Designing a nanobody against a PIN-like protein from Longimicrobium

The target was a DUF5615 family PIN-like protein from Longimicrobium sp., and the sequence used may be just one domain of it.

Target sequence: MRVLLDEQIDQRLRKRFGDEFEVRAVLEVGWAGLKNGALLRAAEREYDVFVTMDRGIPHQQNIPNFQLGIVVVRAKSNRFVDLSLLVPQIEAALRVSKPGTVVYASADGPA

The site took in a helical stretch (E44, R45 and E46), strand residues (M1, R2, R24 and V49) and loop residues (Y47, D48, Q67, S97, K98 and P99). The binder was a nanobody of 120 residues, numbered here sequentially along the chain and not by an antibody scheme.

Starting nanobody: QVQLQESGGGLVQPGGSLRLSCTASESLSNFKTMGWYRQISGKERELVARIFIANDYTDYSDSVKGRFTITRDNTKNTVYLQMNSLKRGDTAVYYCNALYRLEGSAEDIWGQGTQVTVSS

This is the structural model for those sequences.
Amino acid sequence: MRVLLDEQIDQRLRKRFGDEFEVRAVLEVGWAGLKNGALLRAAEREYDVFVTMDRGIPHQQNIPNFQLGIVVVRAKSNRFVDLSLLVPQIEAALRVSKPGTVVYASADGPA
Amino acid sequence: QVQLQESGGGLVQPGGSLRLSCTASESLSNFKTMGWYRQISGKERELVARIFIANDYTDYSDSVKGRFTITRDNTKNTVYLQMNSLKRGDTAVYYCNALYRLEGSAEDIWGQGTQVTVSS
Repeated sequence: MRVLLDEQIDQRLRKRFGDEFEVRAVLEVGWAGLKNGALLRAAEREYDVFVTMDRGIPHQQNIPNFQLGIVVVRAKSNRFVDLSLLVPQIEAALRVSKPGTVVYASADGPA
Repeated sequence: QVQLQESGGGLVQPGGSLRLSCTASESLSNFKTMGWYRQISGKERELVARIFIANDYTDYSDSVKGRFTITRDNTKNTVYLQMNSLKRGDTAVYYCNALYRLEGSAEDIWGQGTQVTVSS
């Protein structure tokens, strides 16, 4: 499974996921500054799931029209320590993600 | 070069069944999606069935839901389209498609096409 982390997510988080996940960041692939629609259209051809903290994406974008799963992380902050605590919940959300759907990852587990 | 080898087409009566096969020259893990499109004479190519390799999620056009099933065999680098309850309207050229992942991009790979004819 190939996963893309949004730019607000600390890139160090890439190293915290299990070997079943090939994780890359928007910053390392040179897509920083793309608007959400263009970003999702670029990601959907190469990536299976997009991980973001932007809670607006499900309301602003027609997610069912993308060949891309979306995981929205609901963390205390975007700090590495807070995101690292949620890695098990993010991994659980990744495993149930499907193209054109949104799954939430929080301390209470995927929704 | 990545290549797709198609087989399994032919002539069948209404209500009959066929199984299409598409074998890739590489591991299926190198693709995002594999599946079939069809071109009915005089119409544009349309999606029939697609499998997302990472999670086995399947996507079907409304016209084939419940009649067609896409599956895969990783050991043979092959996807299958089981086509049941065939109708005259299913007559078309069926093209295998694979979305091949490259570093920083993806490319559509197409088979040569397989004729399926449903006629009495």

All three binding loops, the CDRs, met the target at the outset. CDR1 reached the backbone around the helical stretch, CDR2 lay against the target's loops, and CDR3 ran past R45 and E46. Every structure and outcome here came from computation, with nothing measured at the bench. Each design was made from the best one so far, the working design, and compared with it. Mutations always refer to the nanobody.

The first mutation was R50→V in CDR2, where the arginine only grazed the target's Q67. The result was a far poorer predicted binder. The nanobody shifted its pose, leaving V50 faintly touching the target's R24, and its Y57 lost contact with the target's K98. The arginine may have helped position CDR2, though its slim contact did not explain so large a loss.

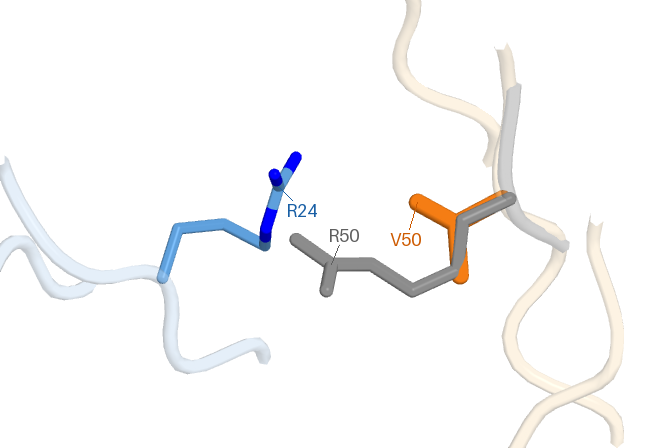
R50→V near the target's R24, with the old binder laid onto the new pose, the old side chain in gray, the new one in orange and target residues in blue. The close-ups each come from a single predicted structure, whose polar contacts are dashed; the text follows the consensus of the predictions, so the two can differ.

The next design combined F52→M in CDR2 with G104→L in CDR3. F52 had rested against the target's Q67 and P99, and G104 had made a backbone hydrogen bond to the target's E46. The pair came out far behind in the prediction, and the nanobody could not be placed reliably. Losing a flat ring against proline was a plausible cause, but the two mutations could not be judged separately.

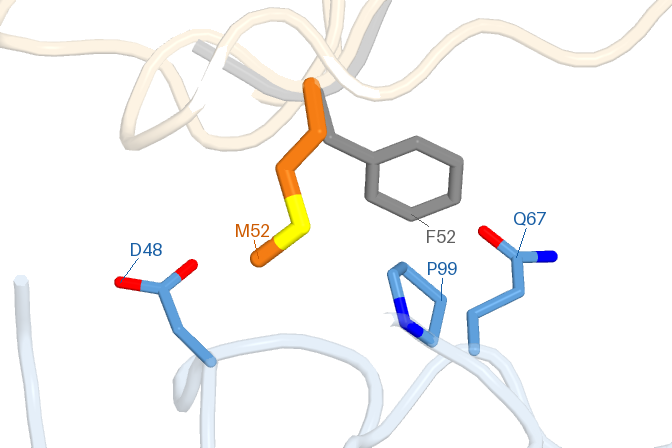
F52→M with the target's D48, Q67 and P99, the variant laid onto the earlier design's pose.

Y57→H and G104→M were then tried together. The CDR2 tyrosine had lain against the target's K98 and P99, while the glycine had its bond to E46. The prediction was about level. H57 held only P99, M104 reached the target's V29, and the nanobody's L102 and E103 gained backbone hydrogen bonds to the target's R2 and R24, respectively. Gains in CDR3 may have offset a loss in CDR2.

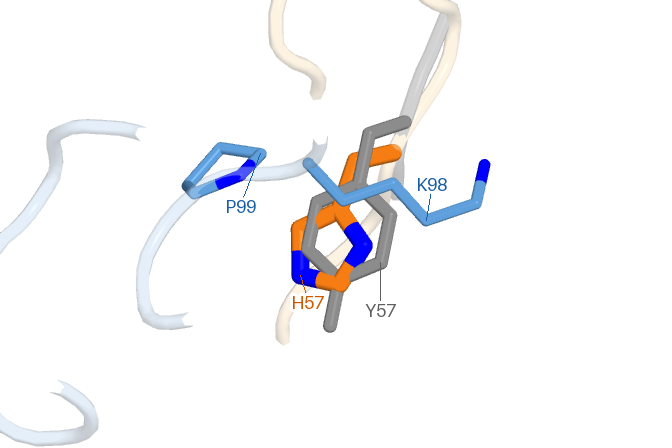
Y57→H beside the target's K98 and P99.

Another design paired T33→H in CDR1 with L102→S in CDR3. The threonine had brushed the target's Q67, and the leucine had brushed R2 and E46. Predicted binding hardly moved. H33 hydrogen-bonded to Q67 and S102 stayed loosely near R2, while the nanobody's K32 and R101 settled against Q67 and E46, respectively. The new hydrogen bond may have done little more than replace bonds to water.

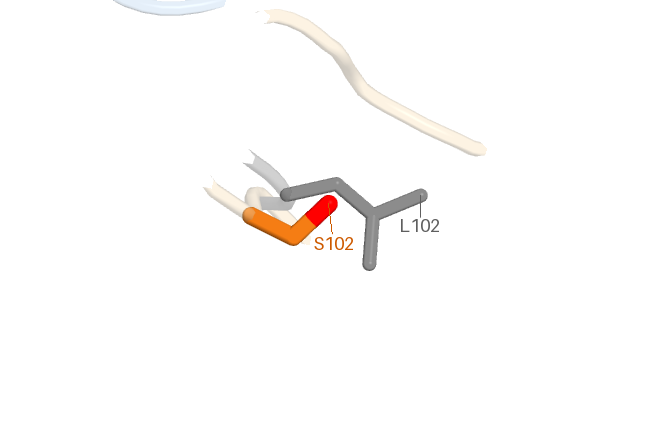
L102→S, with no target residue close enough to be drawn.

L102→S was also tested alone, replacing the leucine that skimmed the target's R2 and E46. It came out neither ahead nor behind in the prediction. Serine kept both faint contacts, and the nanobody's R101 again leaned on E46. In this arrangement of the loop, the leucine side chain seemed to contribute little.

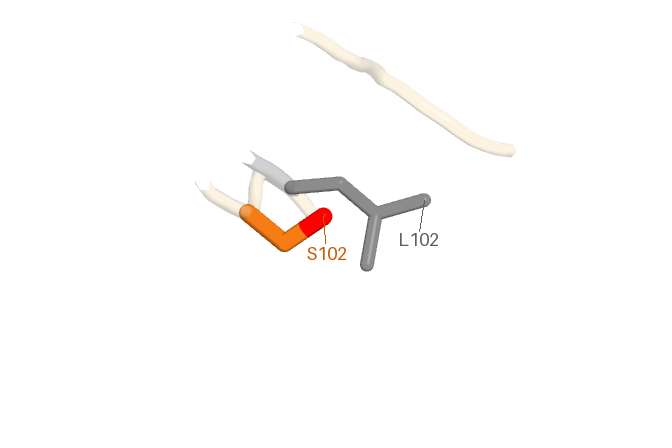
The single mutation L102→S, with no target residue within drawing range.

A106→S changed a CDR3 alanine that sat against the target's R45 and bonded to it through the backbone. This made a poorer predicted binder. Serine still lay against R45 and hydrogen-bonded to both its backbone and its side chain, so the contacts offered no clear explanation. Perhaps stripping water from the hydroxyl cost more than its bonds returned.

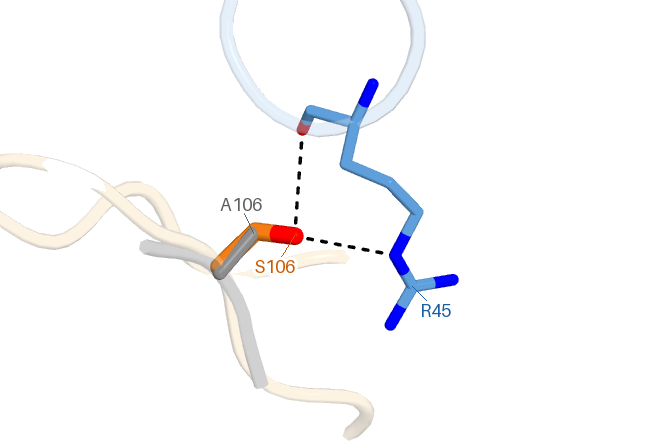
A106→S next to the target's R45.

G104→Y put an aromatic ring on the CDR3 glycine whose backbone bonded to the target's E46. It came out ahead in the prediction and became the working design. The tyrosine itself made only light contact with the target's R24 and E46, but the nanobody's L102 and E103 gained backbone hydrogen bonds to R2 and R24. The same bonds had appeared in the design carrying M104, suggesting that a side chain here could settle the loop against the target's strands.

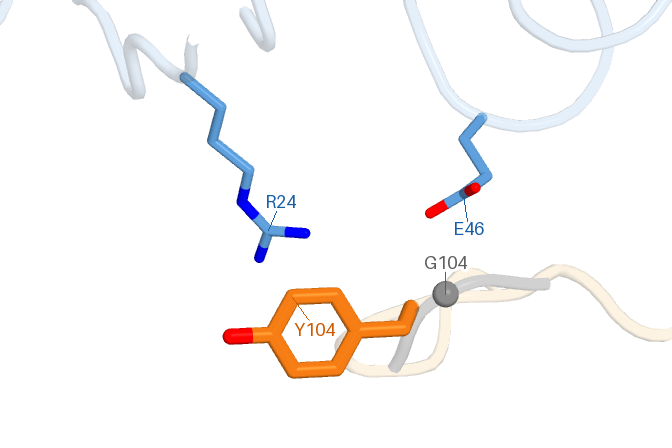
G104→Y with the target's R24 and E46.

Two CDR3 mutations followed, L99→I and S105→G. The leucine had pressed on the target's R45, and the serine had made a backbone hydrogen bond to E46. Together they gave a better predicted binder, and both were carried forward. I99 only skimmed R45 and Q67, G105 kept the bond to E46, and the nanobody's Y104 now rested properly on the target's R24. Glycine's flexibility may have let the neighboring ring move in, but neither mutation was tested alone.

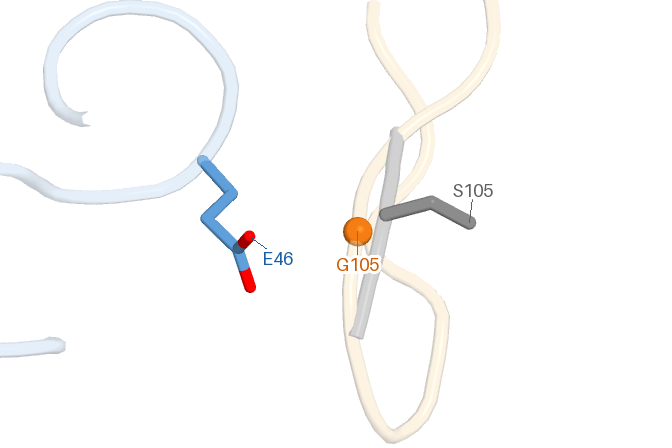
S105→G beside the target's E46.

In CDR2, N55→L replaced an asparagine that hydrogen-bonded to the backbone of the target's S97. The design came out ahead in the prediction, and L55 joined the working design. Leucine nestled among the target's M1, D48, K98 and P99 and made a backbone hydrogen bond to K98, although the nanobody's A54 lost its contact with D48. Methionine, proline and the carbon chain of lysine offer a partly nonpolar surface, and covering it was probably worth more than the old polar bond.

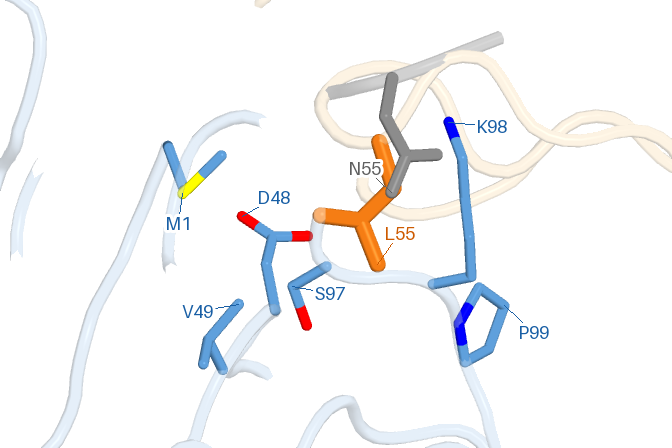
N55→L among the target's M1, D48, V49, S97, K98 and P99.

Y104→Q swapped out the ring that now lay on the target's R24. Predicted binding was much the same, and the tyrosine stayed. Glutamine made only glancing contacts with the target's R24, V29 and E46. This fitted the idea that position 104 mattered more for the loop's shape than for the ring's own contact.

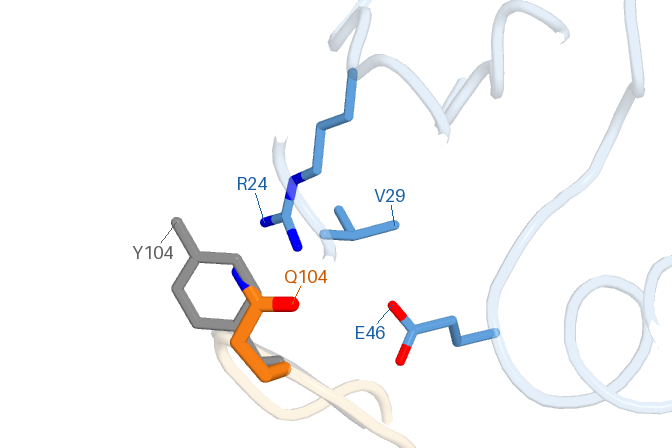
Y104→Q with the target's R24, V29 and E46.

E107→G removed a CDR3 side chain that had scarcely reached the target's R45. The design fell far behind in the prediction, with no dependable pose. So faint a contact could not account for that. The glutamate may have supported the loop's conformation or supplied a useful negative charge near the arginine, and glycine would have given up both.

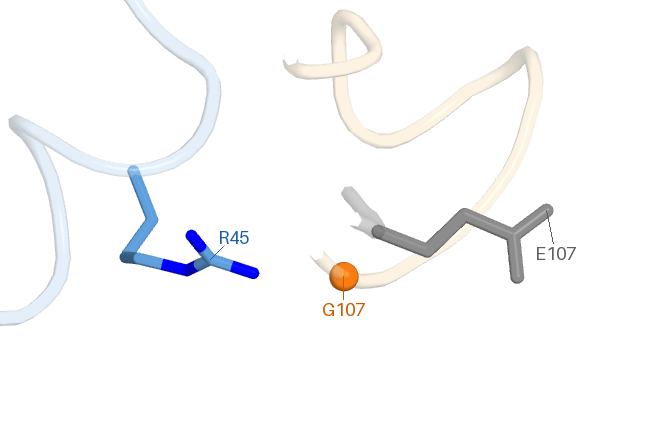
E107→G near the target's R45, the variant laid onto the earlier design's pose.

F52→Y added a hydroxyl to the ring lying on the target's Q67 and P99. The result was neither a better nor a poorer predicted binder, so phenylalanine remained. Tyrosine made the same contacts, suggesting that the ring did the work and the hydroxyl was simply tolerated.

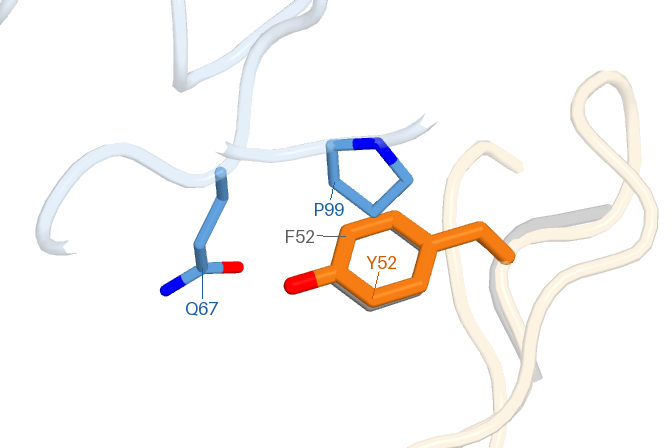
F52→Y against the target's Q67 and P99.

K32→Y changed the CDR1 lysine that hydrogen-bonded to the backbone of the target's E44, Y47 and Q67 and, by this stage, lay against E46. This was a far poorer predicted binder, and its position on the target was uncertain. Lysine's charged tip can donate hydrogen bonds to several backbone carbonyls at once. A rigid tyrosine with one hydroxyl was probably unable to stand in for it.

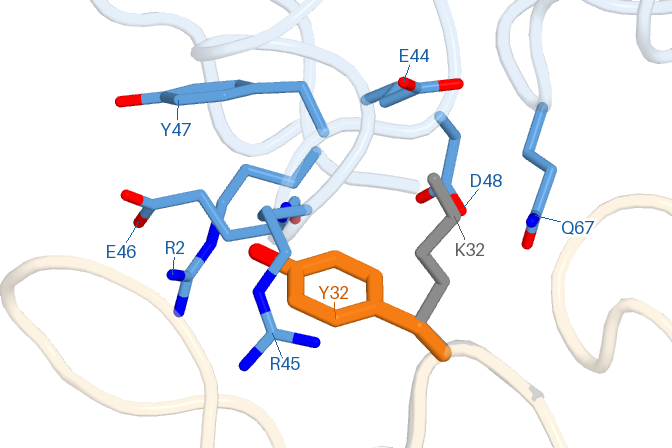
K32→Y with the target's R2, E44, R45, E46, Y47, D48 and Q67, the variant laid onto the earlier design's pose.

R101→Y replaced a CDR3 arginine that formed a salt bridge with the target's D48, bonded to the backbone of E46, and lay against E46 and the similarly charged R2. The prediction was essentially unchanged, and arginine was kept. Tyrosine fitted against R2, E46 and D48, hydrogen-bonding to both the backbone and side chain of D48. The nanobody's L55 also reached the target's S97 and G105 gained a backbone bond to R2, while K32 lost its packing on E46. The new bonds and the relief from charge repulsion may have balanced the lost salt bridge.

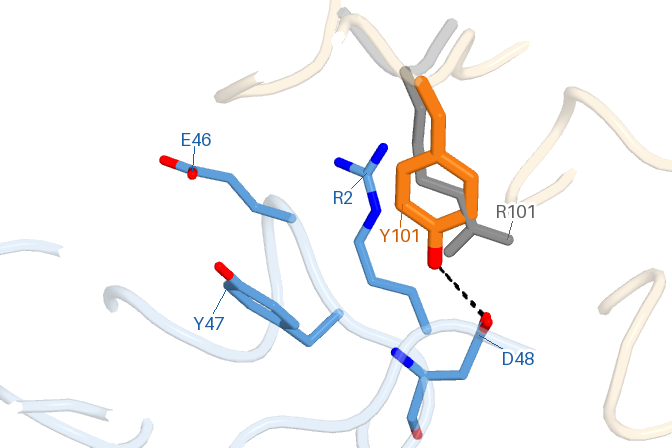
R101→Y among the target's R2, E46, Y47 and D48.

L102→S was then made in the updated loop, where the leucine had a backbone hydrogen bond to the target's R2. It came out behind in the prediction. Serine barely reached R2, and the nanobody's E103 and Y104 both lost their hold on R24. Its K32 also came off E46, though A106 gained contact with R45. A mutation that had been neutral earlier was now costly, probably because leucine supported a loop arrangement that the starting design lacked.

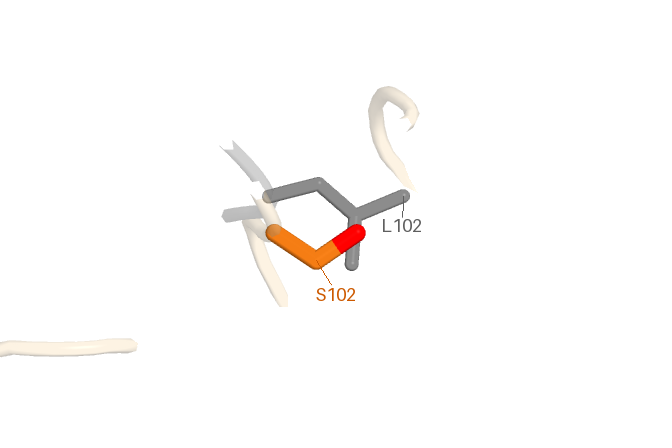
L102→S in the updated CDR3, with no target residue near enough to be drawn.

L55→T shortened the side chain lying among the target's M1, D48, K98 and P99, at a position that also made a backbone bond to K98. The design was a poorer predicted binder. Threonine only grazed M1, S97 and P99, and the backbone bond was gone. Like the original asparagine, it seemed to offer too little nonpolar bulk to cover this patch.

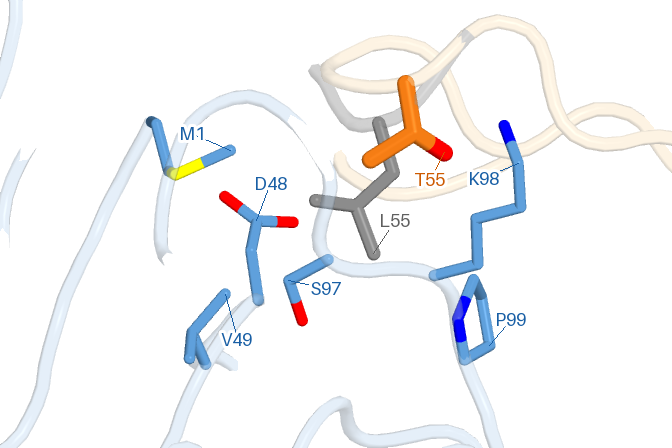
L55→T with the target's M1, D48, V49, S97, K98 and P99.

Y57→W enlarged the ring resting on the target's K98 and P99. It came out about even in the prediction and was not adopted. Tryptophan touched the same residues, so tyrosine apparently covered the useful surface already.

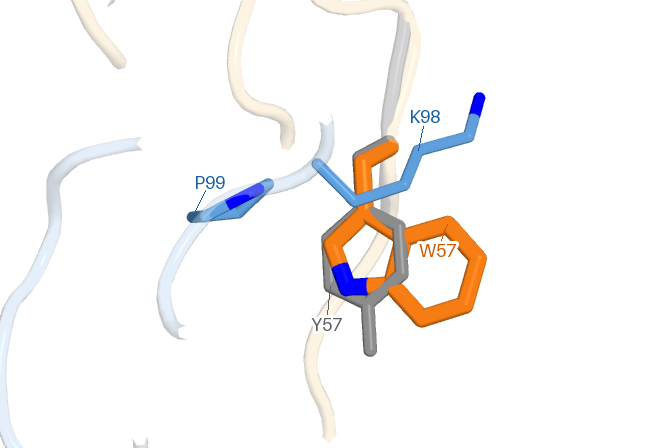
Y57→W against the target's K98 and P99.

The best design overall carried N55→L, L99→I, G104→Y and S105→G. It was a far better predicted binder than the starting nanobody, and its interface was modelled with confidence.

Final nanobody: QVQLQESGGGLVQPGGSLRLSCTASESLSNFKTMGWYRQISGKERELVARIFIALDYTDYSDSVKGRFTITRDNTKNTVYLQMNSLKRGDTAVYYCNAIYRLEYGAEDIWGQGTQVTVSS

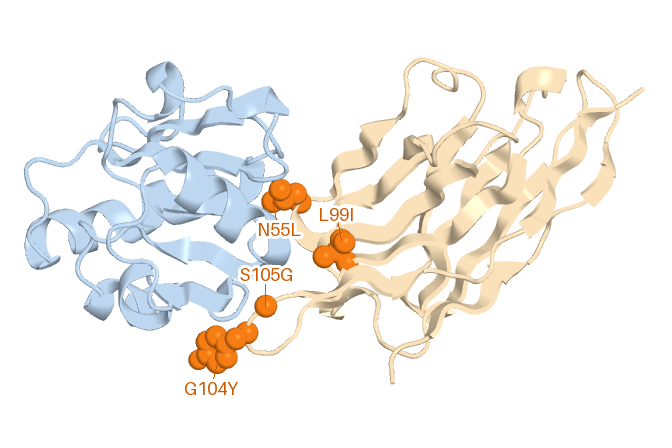
The whole final complex, with the target in pale blue, the nanobody in pale orange and the side chains that differ from the start as orange spheres.

Against this target, the predictions favored a lysine at nanobody position 32, anchored to the backbone of the target's E44, Y47 and Q67. In CDR2, they favored leucine at 55 to cover the patch around the target's M1, K98 and P99, flanked by aromatic rings on P99. Phenylalanine or tyrosine served at 52, and tyrosine or tryptophan at 57. R50, which ended up resting on the target's Q67, was worth keeping.

In CDR3, the predictions favored a loop that bonded through its backbone to the target's R2, R24, R45 and E46. That went with leucine at 102, tyrosine or glutamine at 104, alanine at 106, and the pairing of I99 with G105. Position 101 accepted arginine or tyrosine to engage the target's D48. The nanobody's D108 formed a salt bridge with R45 in both the starting and final designs, but was never varied.

The predictions argued against tyrosine at 32, smaller polar residues at 55, serine at 106, and serine at 102 once the loop lay against the strands. They also went strongly against the combination of M52 and L104, and against trimming R50 to valine or E107 to glycine, even though those two residues had hardly touched the target when they were changed.